A loop phenylalanine stands out at one end of this site on the DUF1858 domain-containing protein from the Microgenomates group. From there, the surface runs across nonpolar helical side chains to an acidic edge and a loop tyrosine. The binder is a helical miniprotein of 75 residues. All structures and outcomes here are computed predictions, and none has been measured.

Target sequence: MDKKKSSVSRKSPYLITKKDLIADIVQKSPRAIELLAEYGLYCVSCPLNQFDNLETGSKIHGMTENETGDMIKEINLQLMKEAKDKSK

Starting binder: SPEEQLTRIINVATAAYNMAVDVLREGRRKRRLIQFLIHMLQNAIRKMRRFPLSREQREFIRAMERIVRELRRAQ

Backbone model:
Amino acid sequence: MDKKKSSVSRKSPYLITKKDLIADIVQKSPRAIELLAEYGLYCVSCPLNQFDNLETGSKIHGMTENETGDMIKEINLQLMKEAKDKSK
Amino acid sequence: SPEEQLTRIINVATAAYNMAVDVLREGRRKRRLIQFLIHMLQNAIRKMRRFPLSREQREFIRAMERIVRELRRAQ
Repeated sequence: MDKKKSSVSRKSPYLITKKDLIADIVQKSPRAIELLAEYGLYCVSCPLNQFDNLETGSKIHGMTENETGDMIKEINLQLMKEAKDKSK
Repeated sequence: SPEEQLTRIINVATAAYNMAVDVLREGRRKRRLIQFLIHMLQNAIRKMRRFPLSREQREFIRAMERIVRELRRAQ
């Protein structure tokens, strides 16, 4: 069920990449959306399109490529941690 | 096709709606998530109105409008 984009070879949740469409993330990983929102990837006046990929959305928010990569790593680590905690 | 576009919009809107229900049931917090959900739901409503809609789809818009009001009160 959750193996579409996994770059980790475990019983992992859907992990995000910079090429993922925001619309796909919303459908596949509501938890990732919560983490993105907490990271500040949204503002009320931002022209963020749900069909943009994460790379484009991050650039709109003024993030460098390195900052975007660090955000994705942190979110994916948290997703993996939470999936492990829920596997009982 | 227009039907495929509408289906994709509704699928995203449904996921956002379900997240909004969960946020409101928890009774707090997640201010940035609430703002994000309001944005996504309002955007979905606007996009859906560009299509001819069934009765059920119009009812879904009304449900989304109601939950947006609840989300605004929860901020």

At the start, the binder's first helix lays I9 on that phenylalanine, target F51, while V12, A15 and M19 cover the target helices from A23 to I33. On the binder's second helix, F36 rests against target I33 and Y42. In the connecting loop, binder K30 forms a salt bridge with target E34. This design is the current lead until something beats it, and every replacement is made in the binder.

## Trial 1: N11Q+V12S+L33M

By the model's reckoning, the N11Q+V12S+L33M variant is a much weaker binder than the current lead. Originally, N11 grazes target Q27, V12 sits on target A23, and L33, on the second helix, leans on target E34. The variant cannot be placed reliably. Putting polar serine against a nonpolar patch is a plausible cause, but the replacements are not tested separately.

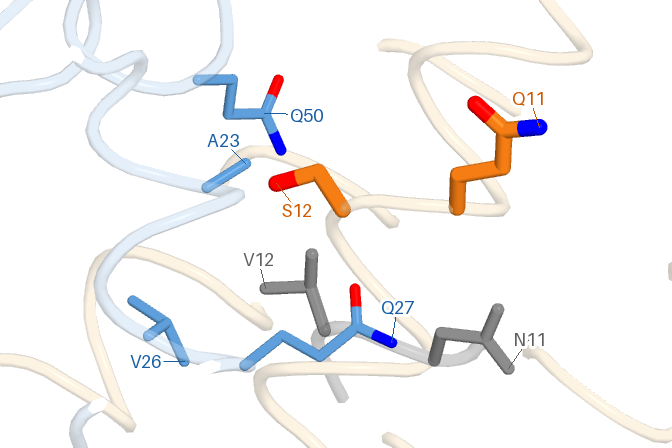
V12S and N11Q, with old side chains in gray, new ones in orange, and target A23, V26, Q27 and Q50 in blue. In every panel, a dashed line is a polar contact in that particular model; the description keeps to bonds found in a majority of the models.

## Trial 2: V12L+A16L+L33Y

Relative to the current lead, V12L+A16L+L33Y makes the predicted interaction with the target stronger. L12 keeps target A23 and also reaches V26, Q50 and F51. L16 settles against target V26, which alanine hardly reaches, while binder A15 gives up that contact. Y33 stays on target E34. Fuller nonpolar coverage probably helps, though this trial cannot divide the credit. All three replacements carry forward.

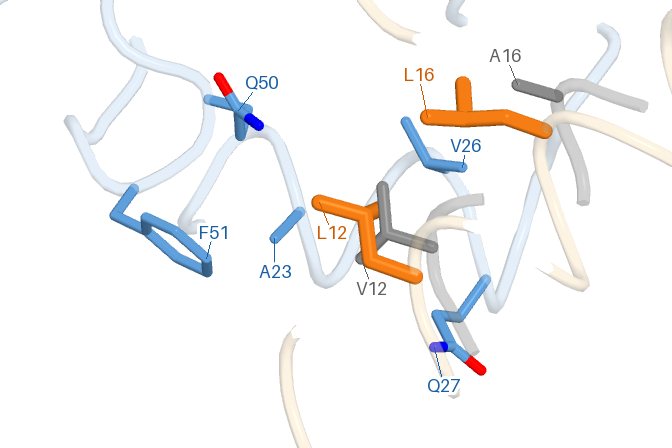
V12L and A16L beside target A23, V26, Q50 and F51.

## Trial 3: Y33H

For Y33H, the model expects binding to fall sharply. Tyrosine lies against target E34, whereas the histidine variant has no dependable bound arrangement. A ring alone is apparently insufficient, and the smaller, more polar histidine may cover this stretch of target helix poorly. Tyrosine stays.

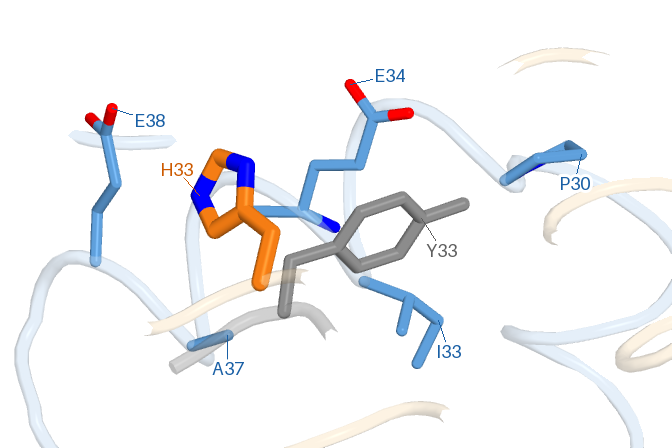
Y33H near target I33, E34, A37 and E38.

## Trial 4: V23L

By the model's reckoning, V23L gives a stronger binder than the current lead. Neither side chain at this first-helix position touches the target consistently. Elsewhere, Y33 gains contact with target A37, and binder M40 with target L48. The effect looks indirect, perhaps a change in how the binder's helices sit together. V23L is kept.

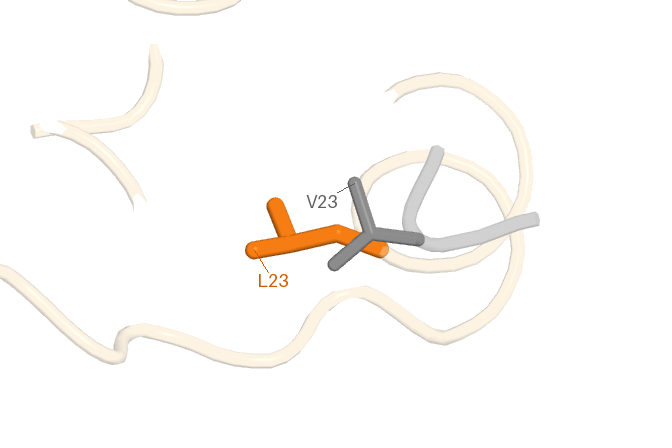
V23L, with no target residue near enough to be drawn.

## Trial 5: L12A

L12A leaves the modelled interaction about as strong as the current lead's. Leucine's contacts with target A23, V26 and Q50 give way to an alanine contact with target F51. Binder I9, M19 and Q35 pick up target F51, V26 and Y42 respectively, while Y33 loses a backbone hydrogen bond to target E38. The interface seems to resettle enough to offset the smaller side chain. The current lead retains leucine.

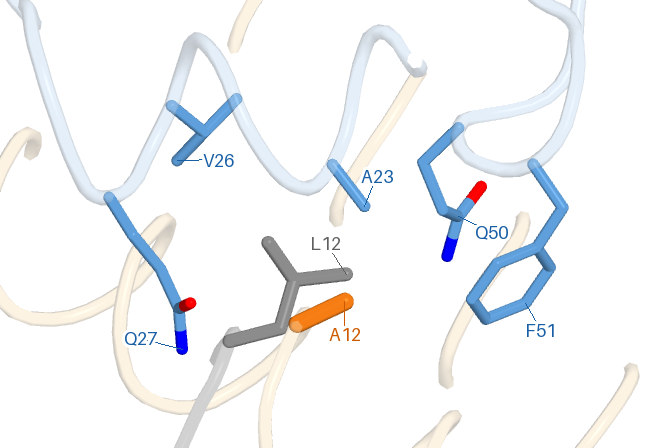
L12A among target A23, V26, Q50 and F51.

## Trial 6: K30G+Y33K+K47V

For K30G+Y33K+K47V, the model expects a large drop in binding. In the current lead, K30 touches target E38, Y33 covers target E34 and A37, and second-helix K47 brushes the target loop around Q50. No convincing complex emerges for the variant, which is discarded. Losing the tyrosine is a reasonable suspect given Y33H, although glycine could also loosen the binder's loop.

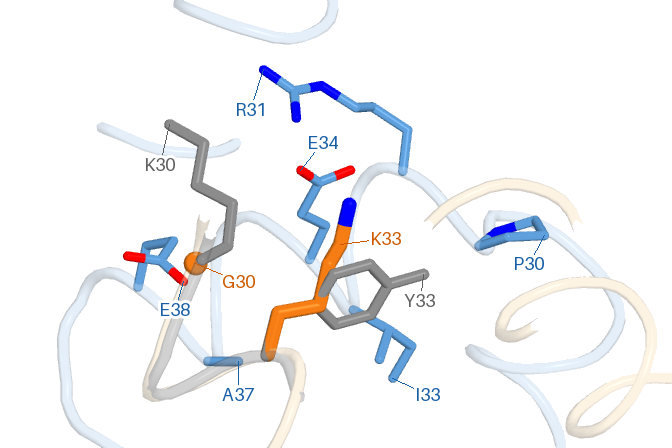
Y33K and K30G, laid onto the earlier design's pose, near target R31, E34, A37 and E38.

## Trial 7: L16Y+K30E+N43S

The model rates L16Y+K30E+N43S a far weaker binder than the current lead. Beforehand, L16 meets target V26, K30 meets target E38, and second-helix N43 hydrogen bonds to target Q50. Afterwards, the placement is too uncertain to read. Tyrosine may crowd the interface, glutamate may repel the acidic edge, and serine may be too short for the hydrogen bond. None is kept.

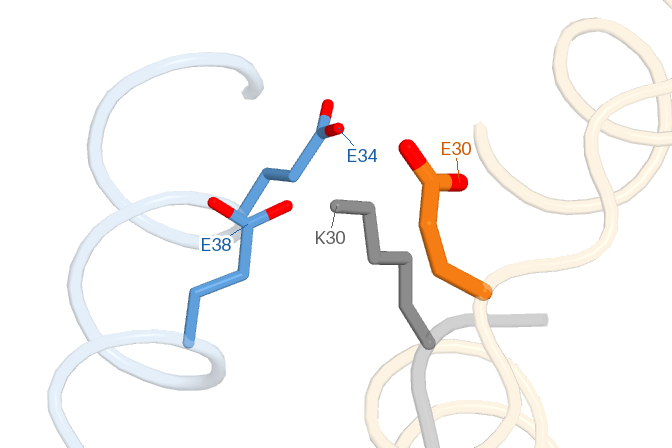
K30E beside target E34 and E38.

## Trial 8: L12G

Relative to the current lead, L12G makes the predicted interaction much weaker. Leucine covers target A23, V26 and Q50, but with glycine the model finds no clear docking position. Since alanine is tolerated, lost bulk alone is an unlikely explanation. Glycine removes the last side-chain carbon and favors helices poorly, and either could matter. Leucine remains.

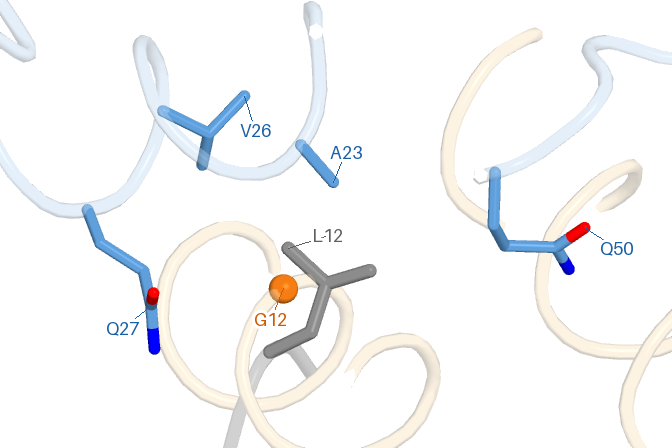
L12G facing target A23, V26, Q27 and Q50.

## Trial 9: F36W

For F36W, the model expects binding to fall. Tryptophan keeps phenylalanine's contact with target I33 and reaches target V26 and L48, but leaves target Y42. The larger rigid ring may fit awkwardly between the target's helix and loop, so its extra reach brings no net benefit. It is not adopted.

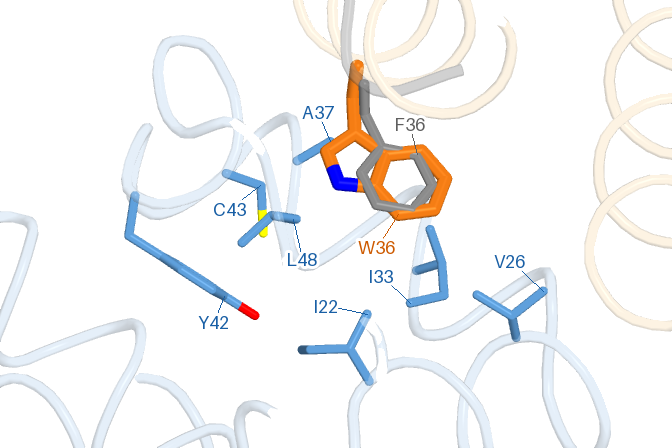
F36W among target V26, I33, Y42 and L48.

## Trial 10: L12I+K30E+K47R

By the model's reckoning, L12I+K30E+K47R binds more weakly than the current lead. I12 trades target V26 for F51, and R47 also settles on target F51. Binder I9 and F36 gain contacts, while Y33 loses its backbone hydrogen bond. E30 gives up lysine's contact with target E38 and puts a negative charge near target E34. That repulsion is a likely contributor, though it is not isolated. The set is dropped.

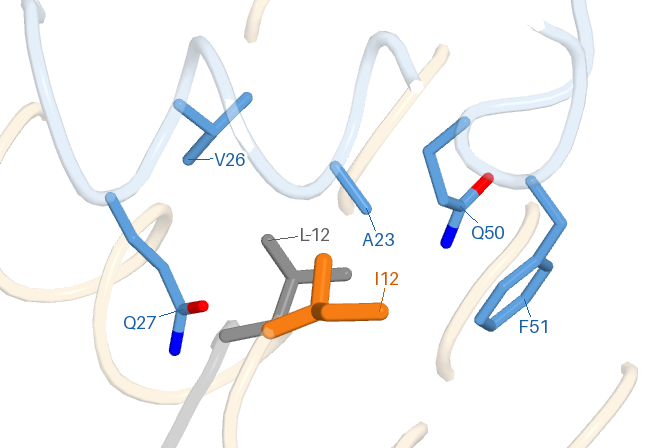
L12I beside target A23, V26, Q50 and F51.

## Trial 11: Y33L

Relative to the current lead, Y33L weakens the computed interaction. Leucine still touches target E34 but loses target A37 and the backbone hydrogen bond to target E38. Binder A15 gains target Q27, apparently without making up the difference. This single reversion suggests that tyrosine contributes in its own right, and it is retained.

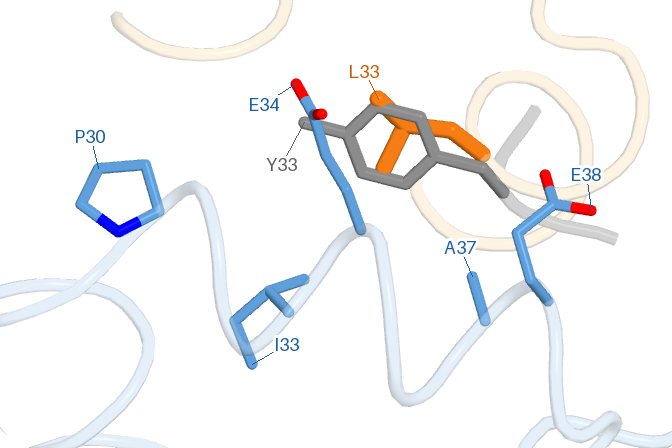
Y33L alongside target E34, A37 and E38.

## Trial 12: A15R

With A15R, binding is expected to decline. Alanine only skims target V26 and Q27. Arginine lies against both, reaches target P30 and hydrogen bonds to the backbone of target Q27, while binder M40 loses target L48. The local gains do not explain the result, though confining a long, charged side chain may be costly. Alanine stays.

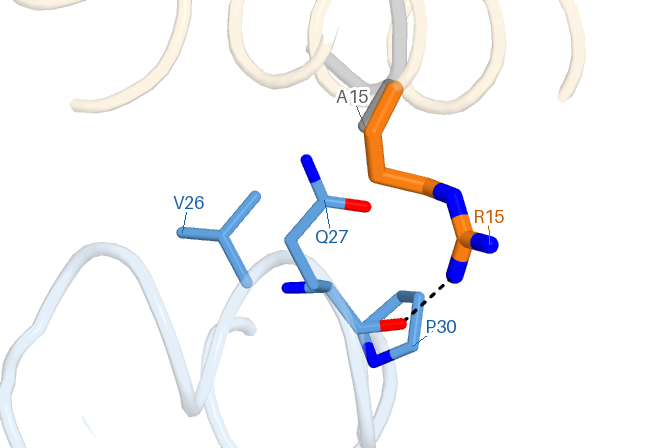
A15R next to target V26, Q27 and P30.

## Trial 13: R32W

The model judges the R32W variant a much weaker binder than the current lead. Arginine, early in the second helix, rests on target E38 and G40. The tryptophan variant yields no trustworthy complex and is set aside. A flexible, positive side chain probably suits this acidic edge better than a bulky neutral ring.

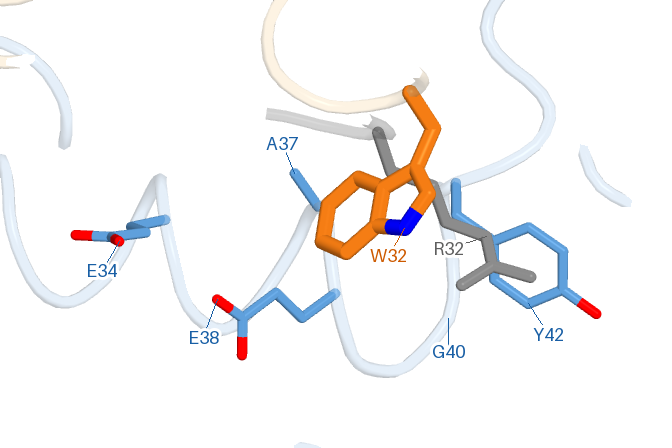
R32W near target E34, A37, E38, G40 and Y42.

## Trial 14: F36M

Relative to the current lead, F36M makes the predicted interaction much stronger. Where phenylalanine touches target I33 and Y42, methionine nestles among target A37, L41, Y42 and L48. Binder Y33 now covers target I33, L12 gains target F51 and Q35 gains target Y42, although M40 loses target L48. Taken with F36W, this suggests that a flexible nonpolar chain follows the surface better than either ring. F36M joins the current lead.

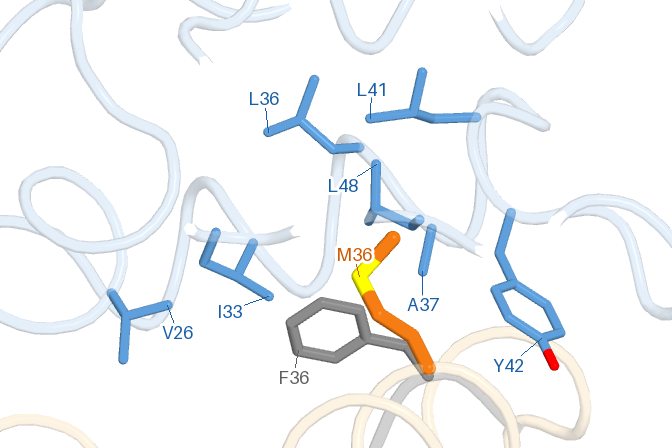
F36M among target I33, A37, L41, Y42 and L48.

## Trial 15: Y33L with M36 present

For Y33L in this new background, the model expects binding to fall. Leucine keeps target E34 and A37 but misses target I33, and binder K30 loses its contact with target E38. Tyrosine's broader face again appears to cover this helix better, so it stays.

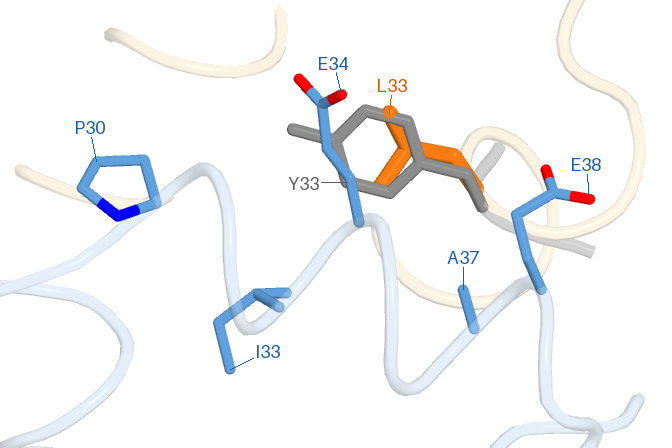
Y33L beside target I33, E34, A37 and E38.

## Trial 16: N43T

By the model's reckoning, N43T gives a weaker binder than the current lead. Both side chains touch target Q50, but only asparagine hydrogen bonds to it. Threonine's hydroxyl sits closer to the backbone and presumably cannot match the amide's reach or geometry. Asparagine is kept.

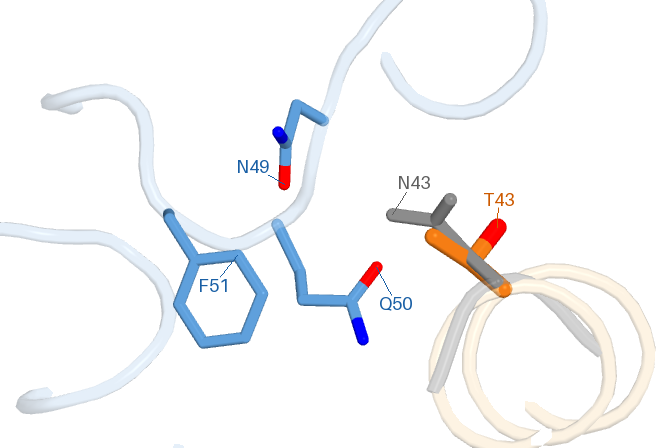
N43T facing target N49, Q50 and F51.

## Trial 17: L12V+K30R+Q35R

Relative to the current lead, L12V+K30R+Q35R makes the modelled interaction weaker. V12 holds target A23 and V26 and adds Q27, but loses target Q50 and F51. R30 preserves the salt bridge to target E34 while leaving E38, and R35 extends from target Y42 to V44. Binder R28 also loses its salt bridge to target E34, and binder H39 its hydrogen bond to the backbone of target L48. With losses this scattered, no single replacement can be blamed, and none carries forward.

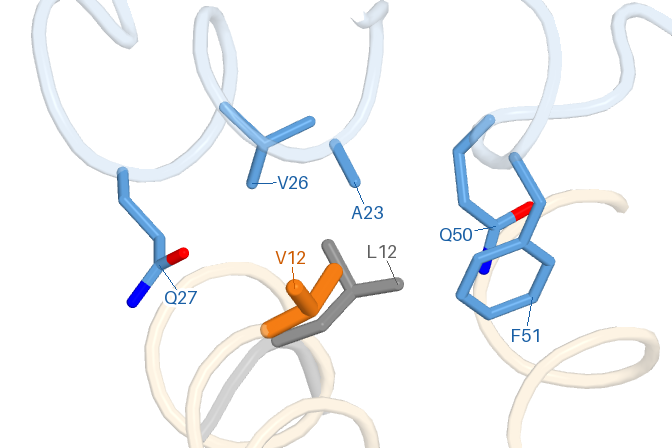
L12V near target A23, V26, Q27, Q50 and F51.

## What the predictions favor

The best design overall carries V12L+A16L+V23L+L33Y+F36M and is predicted to bind far more strongly than the start, with a confidently modelled interface.

Final binder: SPEEQLTRIINLATALYNMAVDLLREGRRKRRYIQMLIHMLQNAIRKMRRFPLSREQREFIRAMERIVRELRRAQ

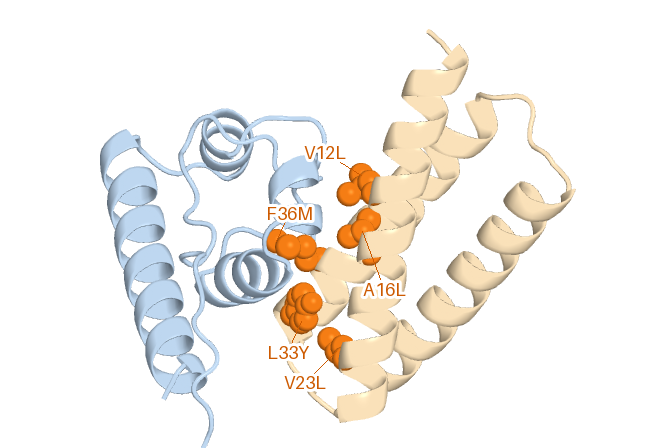
The whole final complex, with the target in pale blue, the binder in pale orange, and side chains that differ from the start as orange spheres.

The predictions favor a nonpolar center that fits the target's shape. That means flexible methionine at binder position 36, between target A37 and the neighboring loop, and tyrosine at 33 across target I33, E34 and A37. On the first helix, leucines at 12 and 16 cover the patch around target V26, although alanine also serves at 12 and L16 is never tested alone. Leucine at 23 appears to help indirectly.

Around that center, the model prefers asparagine at binder position 43 to hydrogen bond with target Q50, and arginine at 32 by the acidic edge, where binder R28 and K30 pair with target E34. It disfavors glycine at binder position 12, arginine at 15, tryptophan at 32 or 36, histidine or leucine at 33, and threonine at 43. Glutamate at 30 also looks worth avoiding, though that evidence comes only from combined replacements.